# Reading the interface between a minibinder and a methyltransferase

The target, a methyltransferase from Chloroflexota: MARFTSPPNRDEFNRLVWDIVRQVPPGKVTTYGFIASLIPPPSGVDAGDYRAWGARWVGSAMAACPPDVPWQRVVSSQGMISLRPGSGGRRQRELLEAEGVQFDYRERIDLGRYAWDGAGEDRMKAPPQTEGEKQDG

The starting design, a 74-residue minibinder: QELDELEELERRIYSILDGILDTDVDPEEAQEFFKEQVKEILKGKKSKKVTKRVLKIYEKFFGGDHSEEFLKEL

Folding the sequences together gives this model.
Amino acid sequence: MARFTSPPNRDEFNRLVWDIVRQVPPGKVTTYGFIASLIPPPSGVDAGDYRAWGARWVGSAMAACPPDVPWQRVVSSQGMISLRPGSGGRRQRELLEAEGVQFDYRERIDLGRYAWDGAGEDRMKAPPQTEGEKQDG
Amino acid sequence: QELDELEELERRIYSILDGILDTDVDPEEAQEFFKEQVKEILKGKKSKKVTKRVLKIYEKFFGGDHSEEFLKEL
């Protein structure tokens, strides 16, 4: 129970989250769960537990993010931003619209169109010297 | 002109809530996680305005049955 409050090394986990979010380009979004899937389970955390709860830790990391992290690009898996109109959700919507992200009549973002696919120049699994199966741009 | 500090607080709280909503976690664990994260955010910030806004968000998401208990913890 108490171990779900934060990961074993919170500072390291938060840095990984922030670095991933910095790679999301303008006009694209990602989700808390997808970010969690890009980070290996922290040492000492069962993979099943991490798969079930990692997005919560990502949420906490985003709550603590530095100003240079484009927090507006992280949305719910349902394509929704902040649950409350007239608050931080309105600011998030304005930032995303300025980047070209469109909301439908139900206040949702089409994740099929706008979700970032996780392809960045500095992908976590592909150090510059390693010649994996992937090709990068 | 707006209250940038209150808006930032709300952004932080909603990040926590959205992370919870992206998990398949039982409601009691979600509630405990939320309370612990918010208490950490509010450490040293005990204005009536901030506390009222936090409780309003809590009641809307988790219901009013536990808000008195949460208030005591803040």

The site centered on a largely helical stretch of the target from A52 to A63, together with Y32, W71 and the loop residues S76 and S77. The target's N-terminal segment and its region from L83 to R91 also bordered the binder. In the starting design, helix 1 supplied most of the contacts, while the following loop and helix 2 reached target W53, R56, S60 and T5.

Nothing here was measured: a model predicted each structure, and every effect on binding came from its assessment of the interface. Each variant was made from, and compared with, the best design so far, called the reference.

## 1. S15->A and I20->W

In helix 1, binder S15 lay against target M62 and A63, and binder I20 against target R56. With both mutated, computed binding went down sharply.

A15 kept the serine's contacts, and W20 reached target W53 as well as R56. Nearby, binder T23 gained a hydrogen bond to target R56 but lost target W53 and A55. The bulky indole may have displaced the binder's loop, although this variant did not separate the mutations.

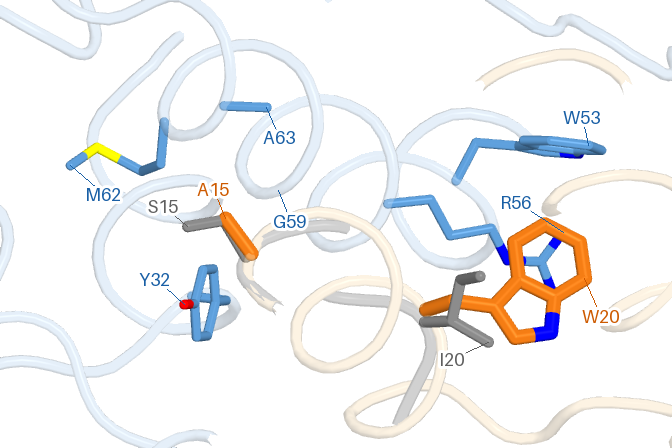
S15->A and I20->W near target W53, R56, M62 and A63, with old side chains in gray, new ones in orange and target residues in blue. Throughout, dashed lines are the polar contacts of just the one model drawn; the description keeps to bonds found in a majority of the models.

## 2. Q37->F

Binder Q37, in helix 2, formed hydrogen bonds with target S60 and the backbone of target T5. Phenylalanine here was expected to hurt binding severely.

The ring rested on target S60, but both bonds were gone. A phenyl group cannot replace an amide's donor and acceptor, so it probably left polar target groups without partners.

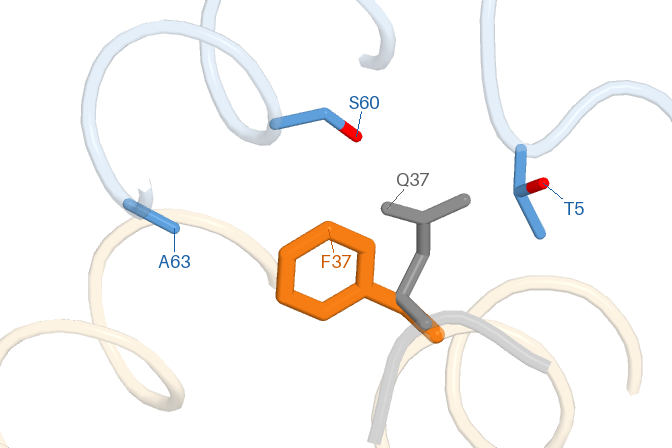
Q37->F beside target T5, S60 and A63.

## 3. R11->K

From helix 1, binder R11 hydrogen-bonded to the backbone of target M62 and A63 and leaned on target W71. The change to lysine brought a large fall in computed binding.

The lysine could not be placed reliably, so no new contacts could be read. Since the charge was conserved, the likely loss was arginine's flat guanidinium group, which can bridge backbone carbonyls while lying against an aromatic ring.

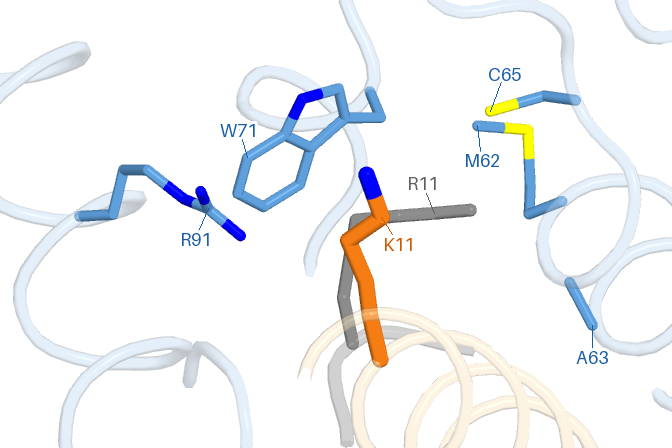
R11->K with target M62, A63, C65, W71 and R91.

## 4. I16->S

Binder I16, also in helix 1, touched target A63. Serine left computed binding about the same.

The smaller residue only grazed target G59, S60 and A63, while binder E10 gained hydrogen bonds to target S87 and the G88 backbone. Either the isoleucine contributed little or those bonds offset its loss.

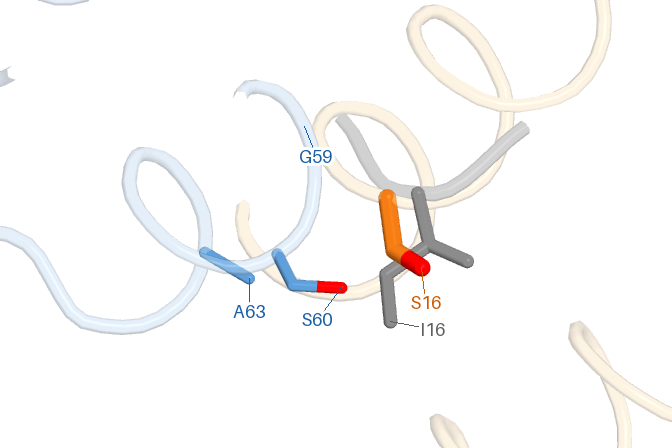
I16->S facing target G59, S60 and A63.

## 5. Y14->Q

The ring of binder Y14 extended from helix 1 to target S82 and R84. Glutamine was expected neither to help nor to hurt.

Q14 contacted target I81 and L83 and hydrogen-bonded to target Q92 and the L83 backbone. Binder L17 also met target L83, and binder D18 bonded to the target's S82 backbone. New hydrogen bonds must repay the cost of shedding water, which may explain why they brought no net gain.

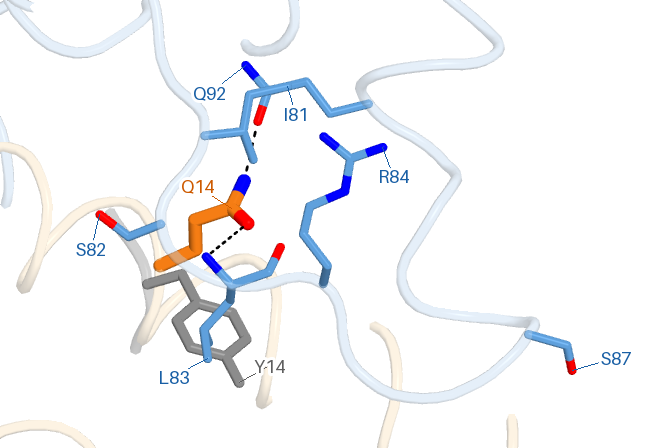
Y14->Q among target I81, S82, L83, R84 and Q92.

## 6. E2->P

Binder E2, in the N-terminal loop, had no lasting contact with the target. With proline, computed binding went up, and this variant became the reference.

P2 merely brushed target R91, and binder E10 gained a hydrogen bond to the backbone of target G88. Proline restricts the backbone and may have steadied the start of helix 1; its own contact hardly explained the gain.

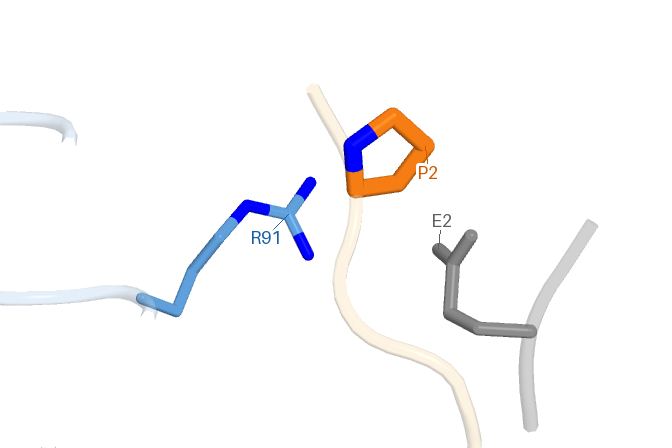
E2->P near target R91, with the old binder laid onto the new pose.

## 7. D24->E and F33->L

Binder D24, in the loop after helix 1, skimmed target A52, while binder F33 in helix 2 nestled among target F4, T5, R56 and W57. Together, the mutations were expected to hurt binding.

E24 lay against target A52 and formed a backbone-to-backbone hydrogen bond with it. L33 touched only target W53 and R56. Binder D18 gained a salt bridge to target R84, but binder E40 lost its bridge to target R10, and binder T23 left target A52. Losing the aromatic fit was a plausible cause, though neither mutation was tested alone.

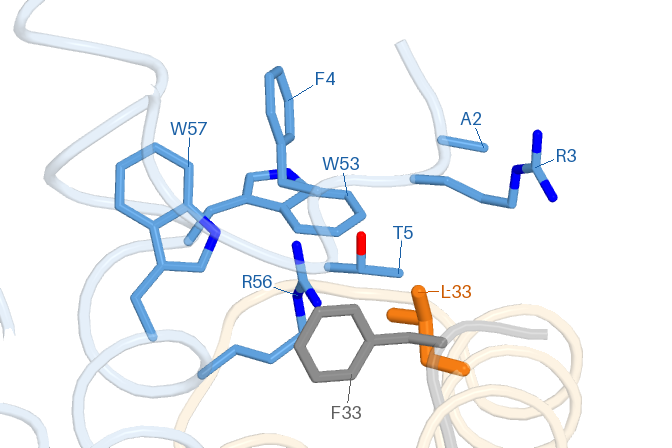
F33->L with target F4, T5, W53, R56 and W57.

## 8. K60->N

Binder K60, in helix 3, made only glancing contact with target P85. Computed binding held level with asparagine.

N60 had no stable partner, and binder D18 gained a salt bridge to target R84. The lysine's contact appeared to matter little.

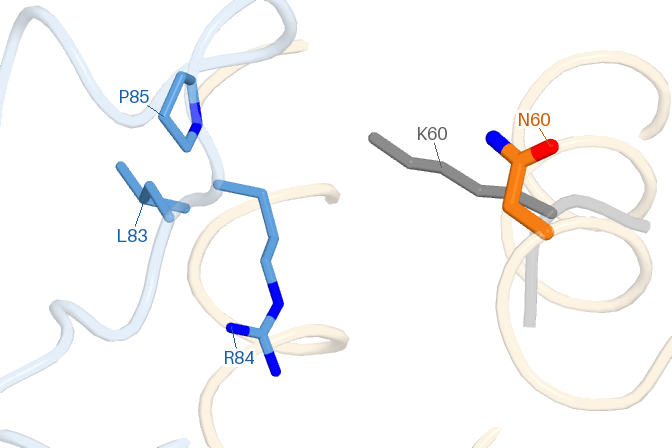
K60->N near target L83, R84 and P85.

## 9. L3->A and F61->G

Binder L3, in the N-terminal loop, rested against target W71 and R91; binder F61, in helix 3, had no regular target partner. Trimming both made little difference to computed binding.

Neither new residue engaged the target. The backbone of binder Q1 lost its hydrogen bond to target R91, and binder T23 left target A52. These contacts seemed dispensable in this setting.

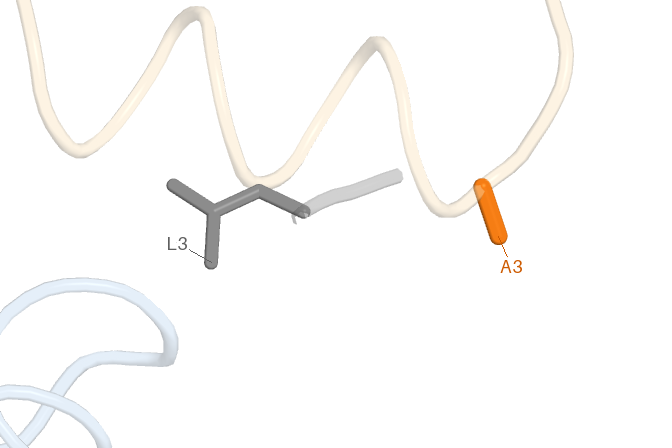
L3->A, with the old binder laid onto the new pose and no target residue close enough to draw.

## 10. E40->A and F61->L

Binder E40, in helix 2, formed a salt bridge with target R10, whereas binder F61 held no steady contact. The pair of mutations was expected to leave binding essentially unchanged.

The bridge disappeared, and neither replacement found a partner. Salt bridges exposed to water often contribute little, which may have been the case here.

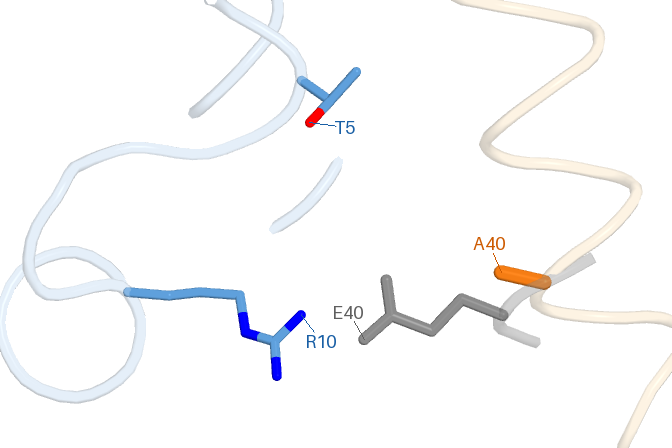
E40->A with target T5 and R10.

## 11. Y14->L

In the current reference, binder Y14 lay against target S82 and L83. Leucine produced no appreciable shift in computed binding.

L14 made only faint contact with target S82 and G89. Since glutamine had also been tolerated, this position apparently did not need an aromatic ring.

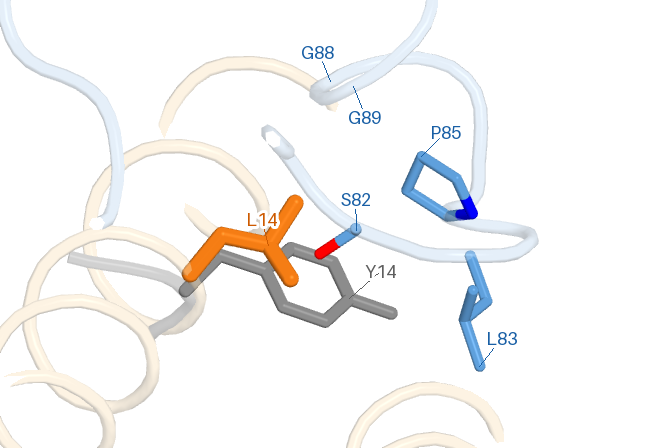
Y14->L beside target S82, L83 and G89.

## 12. Q37->L

Binder Q37 still linked target S60 and the T5 backbone through hydrogen bonds. Computed binding went down with leucine.

L37 touched target T5 but made neither bond. Binder E36 also met target T5, binder E10 traded its bond to target G88 for a salt bridge with target R84, and binder R53 came near that same positive residue. Both nonpolar replacements of Q37 had fared worse, suggesting that its hydrogen bonds mattered.

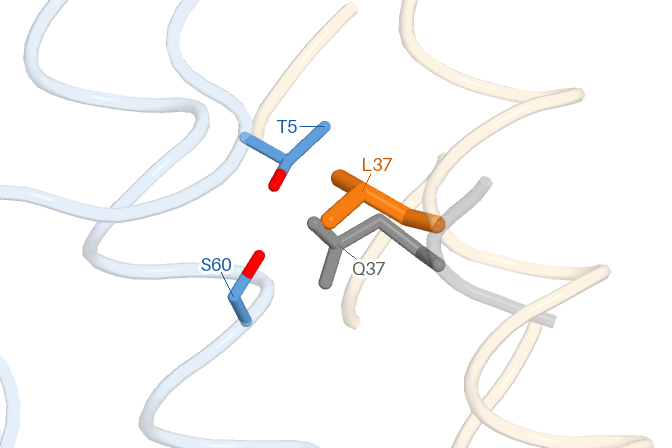
Q37->L with target T5 and S60.

## 13. D24->A and F33->W

Binder D24 lightly touched target A52, and binder F33 sat among target F4, T5, R56 and W57. This combination was expected to hurt binding.

A24 made no lasting contact. W33 kept target T5 and R56 and added W53, but lost F4 and W57. Binder E29 gained a salt bridge to target R56 and binder R11 reached target L83, while binder K60 approached the like-charged target R84 and binder Q1 lost its bond to target R91. As with leucine, a poorer fit at position 33 was plausible, but D24 had changed both times too.

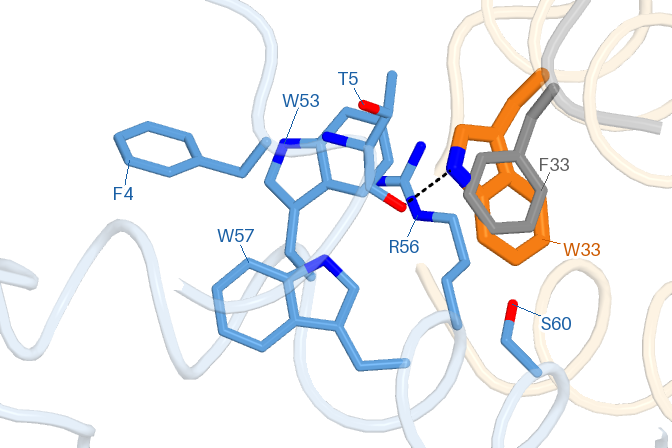
F33->W among target F4, T5, W53, R56 and W57.

## 14. Q1->G and S15->A

Binder Q1 hydrogen-bonded through its backbone to target R91, and binder S15 faced target M62 and A63. Computed binding went up, and both mutations joined E2->P in the new reference.

G1 and A15 preserved those contacts. Binder E7 gained contact with target R91, binder I16 with target S60, and binder D18 formed a salt bridge to target R84; binder Y14 left target S82, and binder T23 left target A52. Alanine favors helices and may have suited this nonpolar patch, but the credit could not be divided. The result also pointed to I20->W as the likelier problem in variant 1.

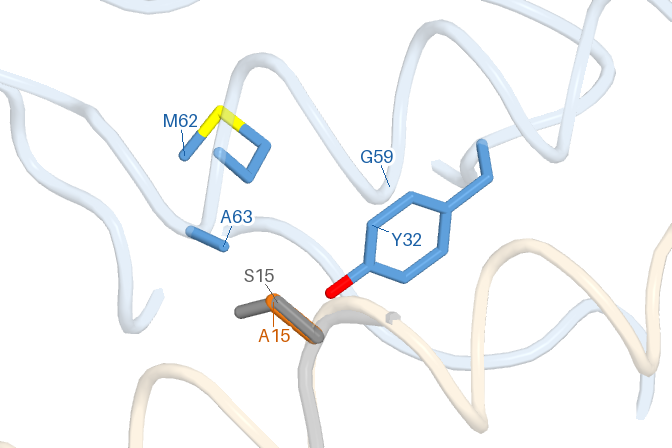
S15->A facing target Y32, G59, M62 and A63.

## 15. Q31->R and F61->I

Neither binder Q31 in helix 2 nor binder F61 in helix 3 consistently touched the target. After both were mutated, computed binding stayed near that of the reference.

The replacements also found no partners. Binder E7, E10 and I16 lost contacts with target R91, S87 and S60, respectively, which suggested that these were not decisive.

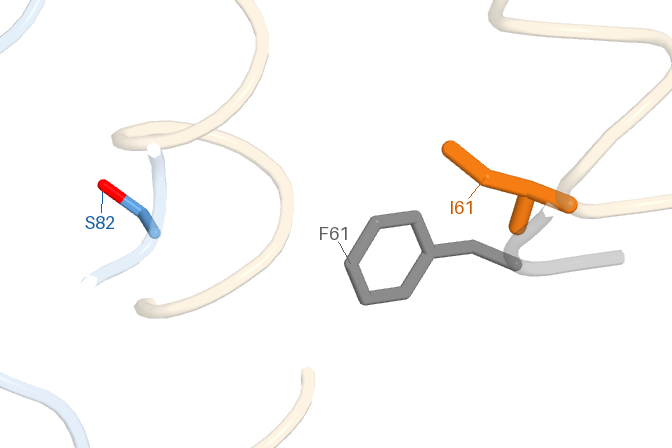
F61->I near target S82.

## 16. V25->A

Binder V25, in the loop after helix 1, leaned on target W53. Shortening it to alanine was expected to be neutral.

A25 no longer held that contact, so the valine probably added little to the interface.

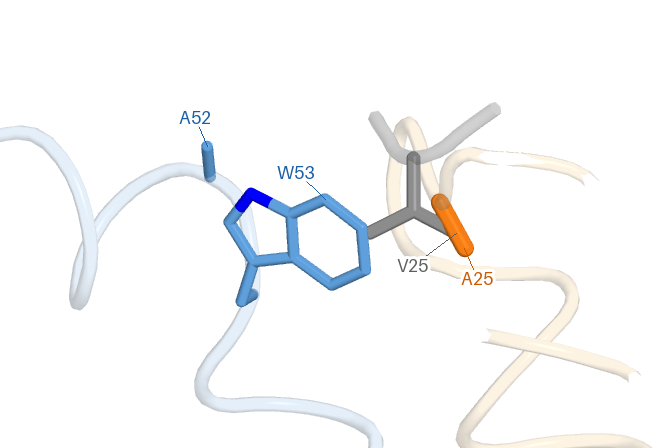
V25->A beside target A52 and W53.

## 17. R12->N

Binder R12, in helix 1, lay against target A63 and hydrogen-bonded to its backbone. Asparagine sent computed binding down.

N12 kept both interactions, so local contacts did not explain the decline. Farther away, binder G1 and E7 lost contacts with target R91 and binder L3 left target W71, while binder E36 met target T5. Asparagine is a poor helix former and may have unsettled the binder's N-terminal end.

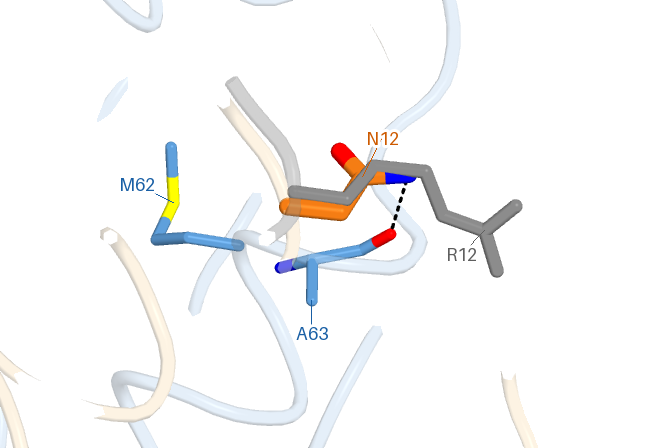
R12->N with target M62 and A63.

## 18. E32->K

Binder E32, in helix 2, touched target A2. Reversing its charge left computed binding much as it had been.

K32 sat near the similarly charged target R3. Water or a mobile target terminus may have softened the repulsion.

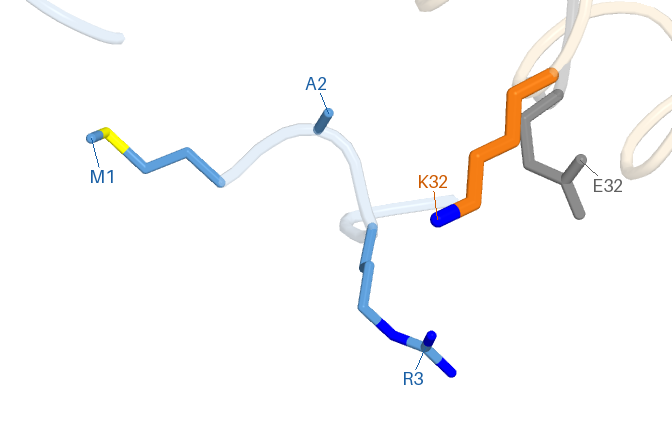
E32->K near target M1, A2 and R3.

## What this target wants from a binder

The best design overall was variant 14, which carried Q1->G, E2->P and S15->A. It was predicted to bind better than the start, and its interface was modelled with confidence.

Its sequence: GPLDELEELERRIYAILDGILDTDVDPEEAQEFFKEQVKEILKGKKSKKVTKRVLKIYEKFFGGDHSEEFLKEL

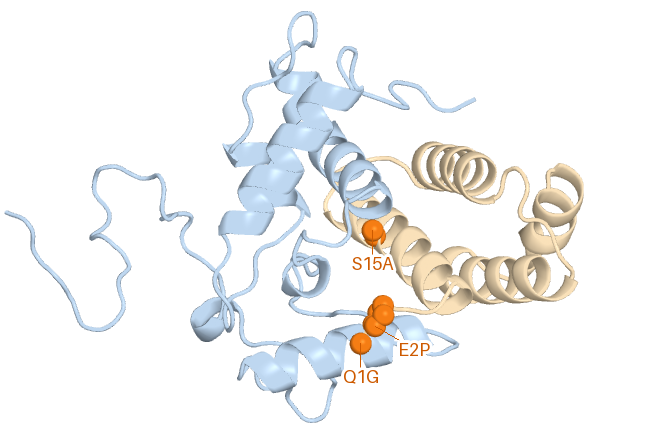
The whole final complex, with the target in pale blue, the binder in pale orange and the side chains that differ from the start as orange spheres.

The predictions favored side chains that hydrogen-bond to the target's backbone. The clearest were arginine at binder position 11, serving target M62 and A63 beside W71, and glutamine at position 37, linking target T5 and S60. Arginine was also preferred to asparagine at position 12. Binder D22 and T23 engaged the target around Y32, S77 and R56, but were never mutated, so their importance remained untested.

Proline was favored at binder position 2, and glycine at 1 with alanine at 15 as a pair. Keeping F33 together with D24 was preferred to either alternative tried. Binder positions 3, 14, 16, 25, 31, 32, 40, 60 and 61 tolerated their replacements without a predicted gain.

The predictions argued against lysine at binder position 11, nonpolar residues at 37 and, less certainly, tryptophan at 20 or a smaller or larger side chain at 33. Overall, they favored preserving the geometry of the polar anchors over merely conserving charge or adding contacts.